Biochemist: The target is a DUF3828 domain-containing protein from Rhodobacterales: MRIMAAYLGALLLATPATAQELMGEYFTSLRTEDMRNSSGQPLNDFCAIVQQDRANYHKFGLRHDTDQGDPFFTTPEMRARITGSCRIMPGSEYVVERVLSGKPNYIWVRVFGINGLPTELLISEGAG

The starting minibinder is: SEEEAERIAREILERAAGGALPSELDELFLAYLEASGAPDAFPEEQLPEAVRRHYRLFVKWYRRRLRRRQ

The two are predicted to dock like this:
């Protein structure tokens, strides 16, 4: 059946063998230093701010008391995977608005991936 | 309520076995914990291993949230 063949193609793309796995997590504060890139230009994308936070932590040593490290984003190539991969946990959408308006916010980041490569970051309000 | 928590727990087990997205499981985990108040009552042993780790990590975050009175 032609419909079955098209559906089978979609099923192959959704096979469990490629399911995202939890790689780990970290808590961090998104602050003023994270809201500008390294050239000082304002960032208007929430996920770009999340990426800048990791660059500030790992590359520039700009770390706040409650910031945690991670083993995933130690290099520029791995940090580049953050862009376009952020997803906000339902109920934490207000974090995006606060951060884009320039207000600091503590967040919880869970990193999911395939074969050790990050593919999705779930962003939640920090509880710790 | 206990009845609501049991329905959500069954849905979690079904969705986990069916390969639900992590964000979908988050929604259900939160709903379960809000309804039951009892993270330890969930039958974790029935979850696939990867989802079990996900649940345990979610519970850790949830308990931190309760202590801070968010």

Structural biologist: All the structures and effects we discuss come from computation, not from experiment.

Biochemist: The first round is L57E on the binder. Would you keep it or drop it?

Structural biologist: Drop it; predicted binding suffers badly. L57, on binder helix 3, rests against the target's L22, E25, W108 and R110. With glutamate there, no reliable bound arrangement emerges. A negative charge probably sits poorly against these largely nonpolar surfaces, especially beside the target's E25.

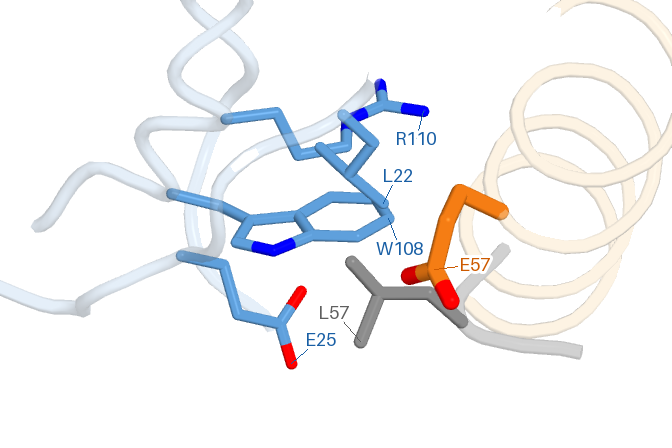
L57E beside target L22, E25, W108 and R110, with the old side chain gray, the new one orange and target residues blue. The close-ups each come from a single predicted structure, whose polar contacts are dashed; the text goes by what most predictions agree on, which may be fewer bonds.

Biochemist: Briefly, what is the expected effect of F58I?

Structural biologist: Essentially none, so F58 stays. Its ring on helix 3 lies against target M89, whereas isoleucine only grazes target W108 and R110. Elsewhere, binder S23 replaces P22 against target F112, and binder L57 loses target R110. The position seems to tolerate a smaller hydrophobic residue.

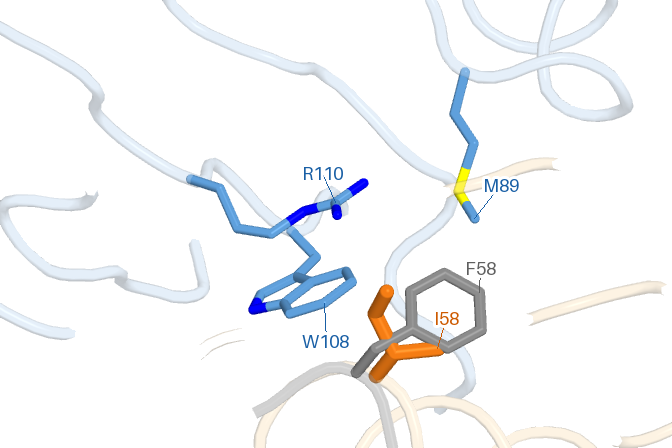
F58I with target M89, W108 and R110.

Biochemist: Should I expect W61L to boost binding?

Structural biologist: No, expect a steep decline. W61 on helix 3 spans the target's F27, M89, W108 and A127 and hydrogen-bonds to the backbone of its E125. The leucine variant has no convincing placement, plausibly because leucine offers neither the broad ring nor its hydrogen-bond donor.

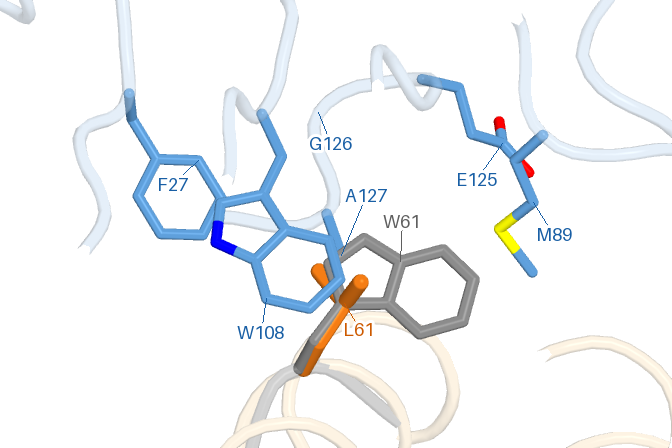
W61L with target F27, M89, W108, E125, G126 and A127.

Biochemist: Should E27L/H54W/W61D/Q70D go into affinity maturation?

Structural biologist: No; it seems to undermine modelled binding severely, leaving the complex uncertain. In the starting binder, E27 touches target P90, H54 meets target R110 and F112, and Q70 has no stable partner. Putting aspartate in W61's hydrophobic site is a likely cause, though this round doesn't isolate it.

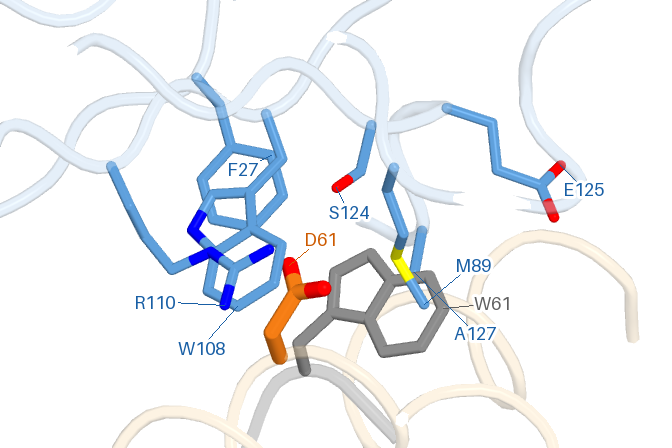
W61D with target F27, M89, W108, R110, S124, E125 and A127.

Biochemist: Is the P22Y/F58D/R64E/R68Y variant a stronger binder?

Structural biologist: No, it's predicted to be far weaker, with no dependable docking. Originally, binder P22 meets target F112, F58 meets target M89, and the two arginines lie along target F27, A127 and G128. Adding acids against this mostly nonpolar surface may be costly, but the effects can't be separated.

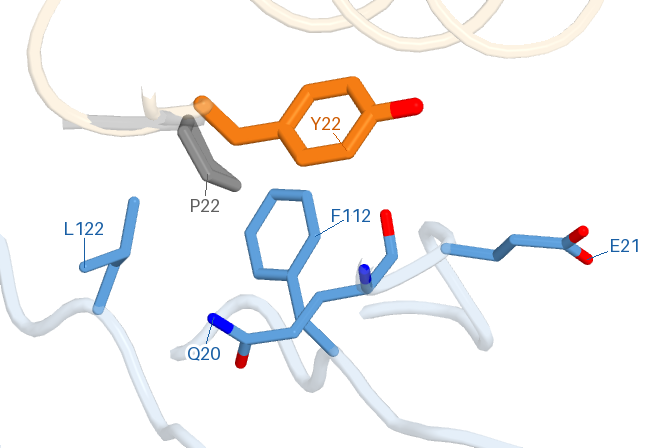
P22Y with target Q20, E21, F112 and L122.

Biochemist: Would you keep or drop P22W alone?

Structural biologist: Either way; predicted binding hardly shifts, so P22 remains. Tryptophan at this helix 2 position keeps proline's contact with target F112 and also reaches target A17. However, binder H54 loses target F112 and binder L57 loses target W108 and R110, which may cancel the gain.

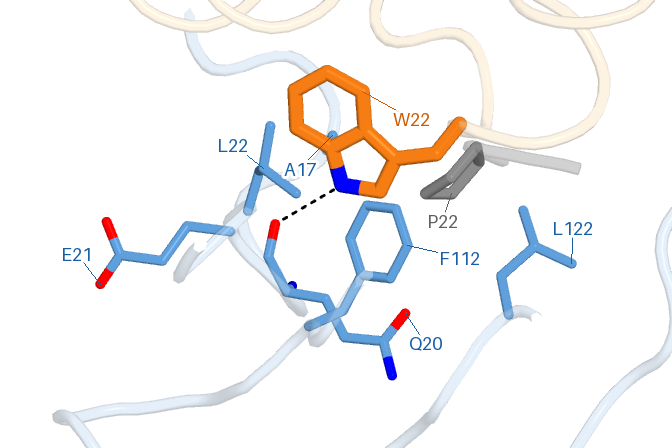
P22W with target A17, Q20, E21, L22, F112 and L122.

Biochemist: What effect should I report for R53I/H54Y/W61D/Q70Y?

Structural biologist: It's expected to diminish binding greatly. Binder R53 only brushes target L22 and Q70 holds nothing steadily, but H54 hydrogen-bonds to target R110 and W61 covers a wide patch. The variant can't be placed with confidence. Losing the tryptophan again is my suspicion, although the other swaps may contribute.

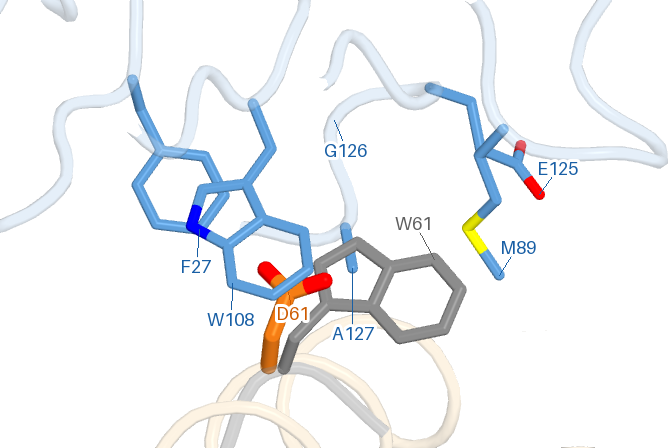
W61D with target F27, M89, W108, E125, G126 and A127.

Biochemist: Is a boost likely from D26A/L57Y/F58K/R68H?

Structural biologist: No, expect a large decline. Alanine can't make binder D26's salt bridge to target R110, and the hydrophobic pair L57 and F58 takes on bulk and charge. R68, which bonds to the backbone of target G128, is replaced too. Without a trustworthy complex, I can't single out a cause.

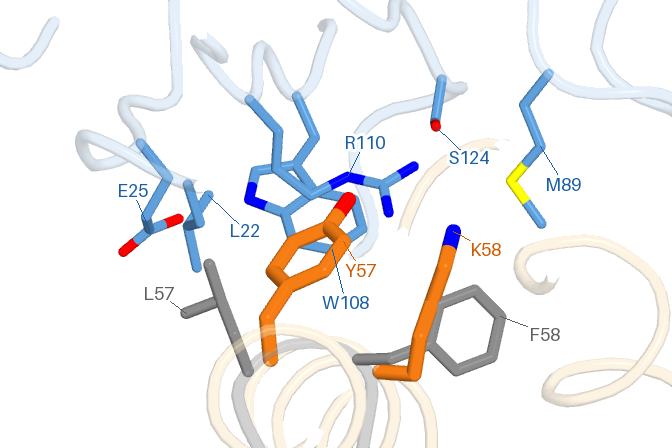
L57Y/F58K with target L22, E25, M89, W108, R110 and S124.

Biochemist: Should L57G go forward?

Structural biologist: No; predicted binding falls sharply, and no clear binding mode remains. Glycine has no side chain to fill the space among target L22, E25, W108 and R110, and it may loosen the helix. Since it adds no charge, the trouble at binder position 57 probably goes beyond repulsion.

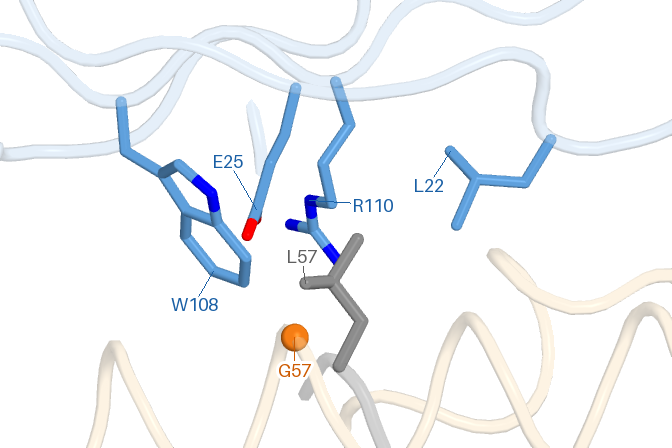
L57G with target L22, E25, W108 and R110.

Biochemist: Does R64M make a stronger binder?

Structural biologist: No, it's predicted to bind about as well, so R64 stays. Methionine on helix 3 leans on target F27 and A127 just as arginine does. That suggests this contact uses the long side chain more than the positive charge.

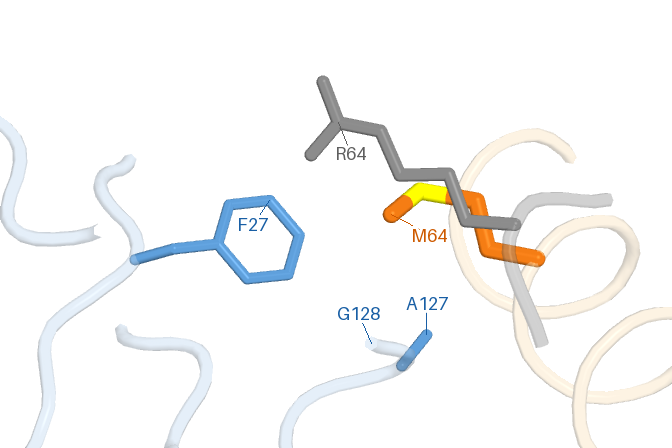
R64M with target F27, A127 and G128.

Biochemist: Keep or drop E27L/F58V/W61I/R64F?

Structural biologist: Drop it; computed binding is much worse, with no settled position on the target. Binder F58 and W61 both cover target M89, and both become smaller, beta-branched residues. That could leave a gap, but the residues facing target P90, F27 and A127 change as well, so the blame is uncertain.

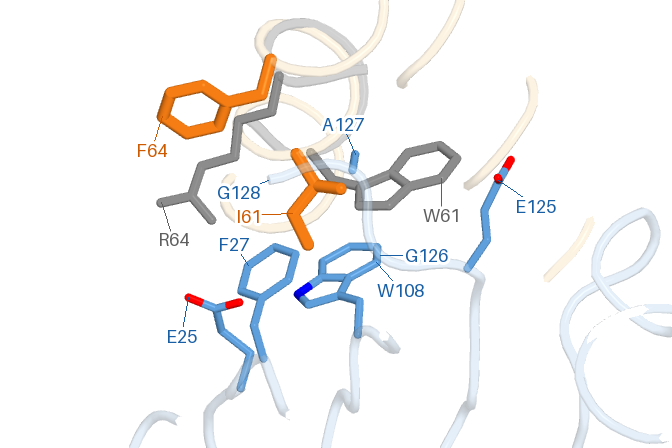
W61I/R64F with target E25, F27, W108, E125, G126, A127 and G128.

Biochemist: What's the short answer on L57N?

Structural biologist: It's expected to diminish binding greatly, and its placement is unreliable. Asparagine is close to leucine in size, but its polar amide is probably a poor partner for target L22 and W108. Together with glutamate and glycine, it points to a need for hydrophobic bulk here.

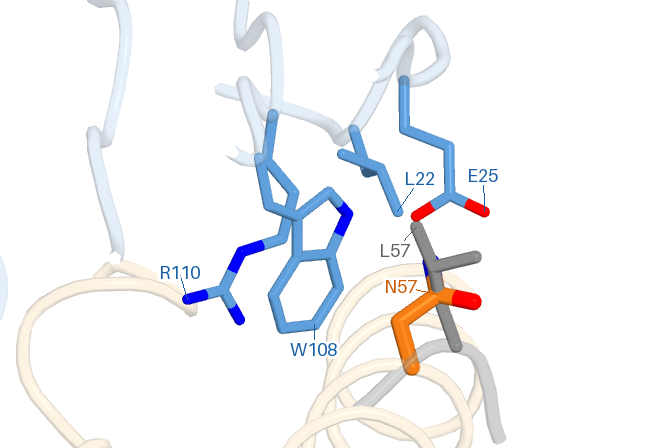
L57N with target L22, E25, W108 and R110.

Biochemist: Should I expect a boost from E27I/L30F/H54M/R64E?

Structural biologist: No, expect a severe drop. Methionine can't reproduce binder H54's hydrogen bond to target R110. L30, which skims target M89, grows larger, E27 loses its charge beside target P90, and R64 reverses its charge beside target F27. No credible complex emerges to show which matters most.

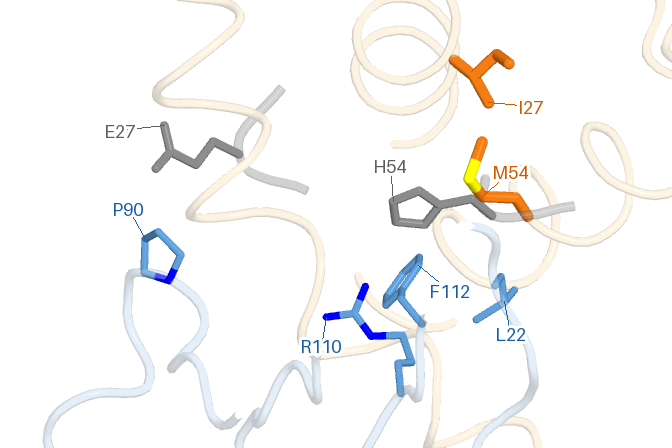
H54M/E27I with target L22, P90, R110 and F112.

Biochemist: Does S23I/H54I/L57W/R68T belong in affinity maturation?

Structural biologist: No; it seems to undermine predicted binding, and the fit is uncertain. It replaces binder residues that hydrogen-bond to target R87, R110 and G128, while tryptophan may crowd L57's site. Either could hurt. The starting sequence is still the best design so far.

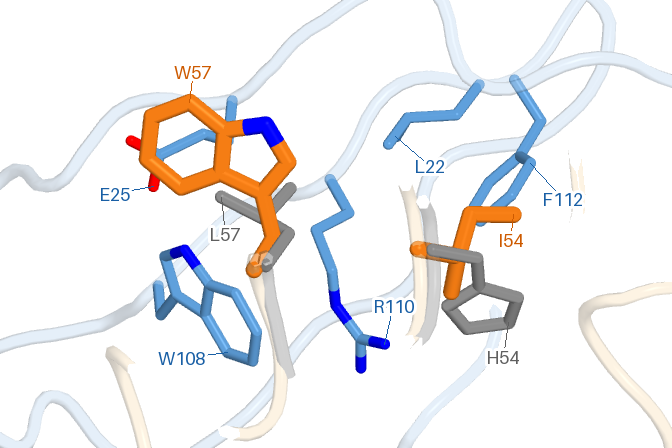
L57W/H54I with target L22, E25, W108, R110 and F112.

Biochemist: Is the K60R variant a stronger binder?

Structural biologist: Yes, it's predicted to be stronger, and it becomes the best design so far. Lysine on helix 3 scarcely reaches target E25, while arginine forms a salt bridge with it, probably helped by its longer reach and forked head. Binder W61 also gains packing against target E125, although binder L57 loses target R110.

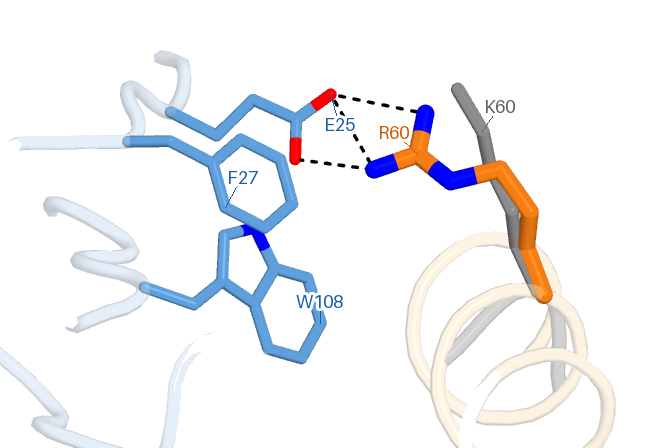
K60R with target E25, F27 and W108.

Biochemist: Would you keep or drop H54Q on top of that?

Structural biologist: Keep it; modelled binding improves, so it joins K60R. Glutamine on helix 3 retains histidine's contact with target F112 but gives up the hydrogen bond to target R110. Binder D26 gains target M89, and W61 loses its added packing on target E125. These contacts don't readily explain the improvement.

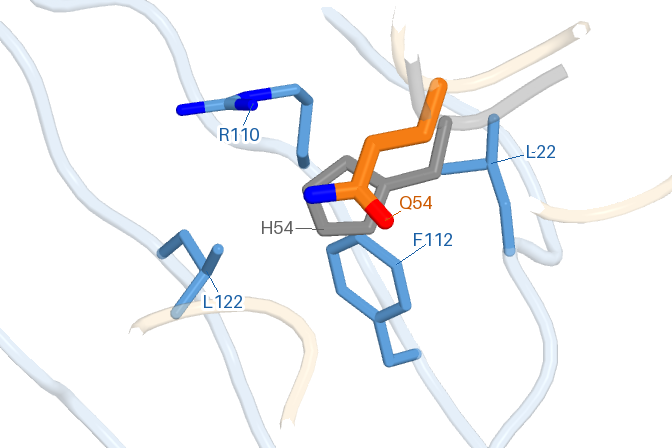
H54Q with target L22, R110, F112 and L122.

Biochemist: What is the expected effect of E27D?

Structural biologist: It's expected to diminish binding, so the best design so far is unchanged. Glutamate on helix 2 rests on target P90, which the shorter aspartate hardly reaches. Binder D26 also loses target M89, while S23 gains target L122. In this setting, the shorter acid may give up packing without finding a new partner.

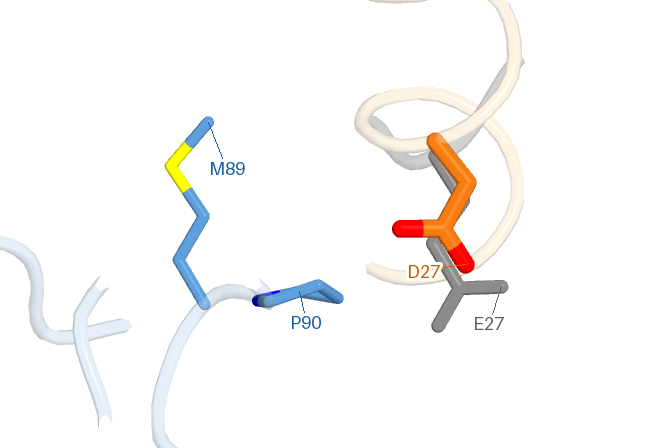
E27D with target M89 and P90.

Biochemist: Should I expect E2R/E27D/A31P/L57I to boost binding?

Structural biologist: Yes, a boost is predicted, and all four swaps carry forward. Binder D27 now forms a salt bridge with target R87 in place of glutamate's contact with P90. I57 keeps leucine's target partners L22, E25 and W108 and adds R110. Binder L21 and S23 both pick up target Q20, while D26 loses target M89.

Binder positions 2 and 31, on helices 1 and 2, make no lasting target contact before or after, though proline might reshape helix 2. Since E27D alone does worse, its effect may depend on its neighbours, and no single swap can take the credit.

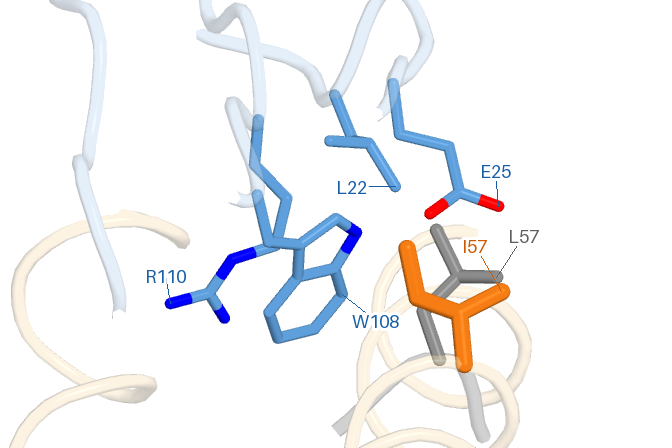
L57I with target L22, E25, W108 and R110.

Biochemist: Should Q54E go forward?

Structural biologist: No; it seems to undermine predicted binding severely, so Q54 stays. Glutamine here lies against target L22 and F112. Glutamate keeps F112, loses L22 and forms a salt bridge with target R110. Perhaps partly burying a charge costs more than the bridge repays, especially as binder D26 already pairs with that arginine.

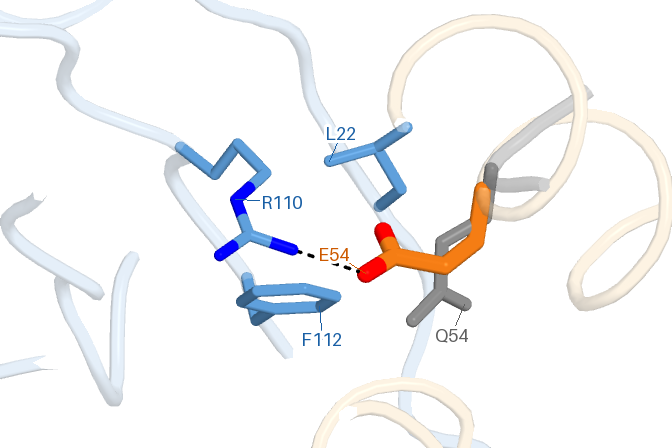
Q54E with target L22, R110 and F112.

Biochemist: Which design is best overall?

Structural biologist: The one carrying E2R/E27D/A31P/H54Q/L57I/K60R. It's predicted to bind far better than the start, and its interface is modelled with confidence. Its sequence is: SREEAERIAREILERAAGGALPSELDDLFLPYLEASGAPDAFPEEQLPEAVRRQYRIFVRWYRRRLRRRQ

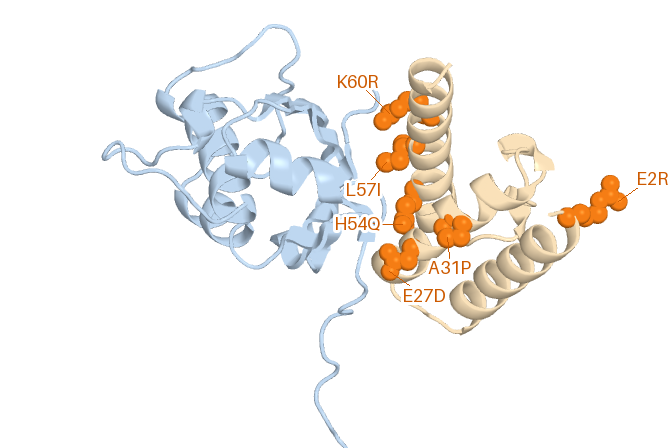
The whole final complex, with the target pale blue, the binder pale orange and side chains that differ from the start as orange spheres.

Biochemist: So what does this target want from a binder?

Structural biologist: The predictions favor a hydrophobic face on helix 3 laid across the target's strands. That means tryptophan at binder position 61, covering target F27, M89 and W108, and leucine or isoleucine at 57, against target L22 and W108. There is more freedom at 58, which accepts phenylalanine or isoleucine, at 64, which accepts arginine or methionine, and on helix 2 at 22, which accepts proline or tryptophan.

Around that face, they favor complementary charges: binder R60 with target E25, D26 with target R110 and, alongside its companion swaps, D27 with target R87. In the final model, binder R68 and R69 also pair with target E125, and S23 hydrogen-bonds to target Q20, R87 and E120. Binder position 54 does best with neutral glutamine against target F112.

They argue against shrinking W61, putting glycine or a polar residue at 57, and placing an acid at 54, even when it gains a salt bridge.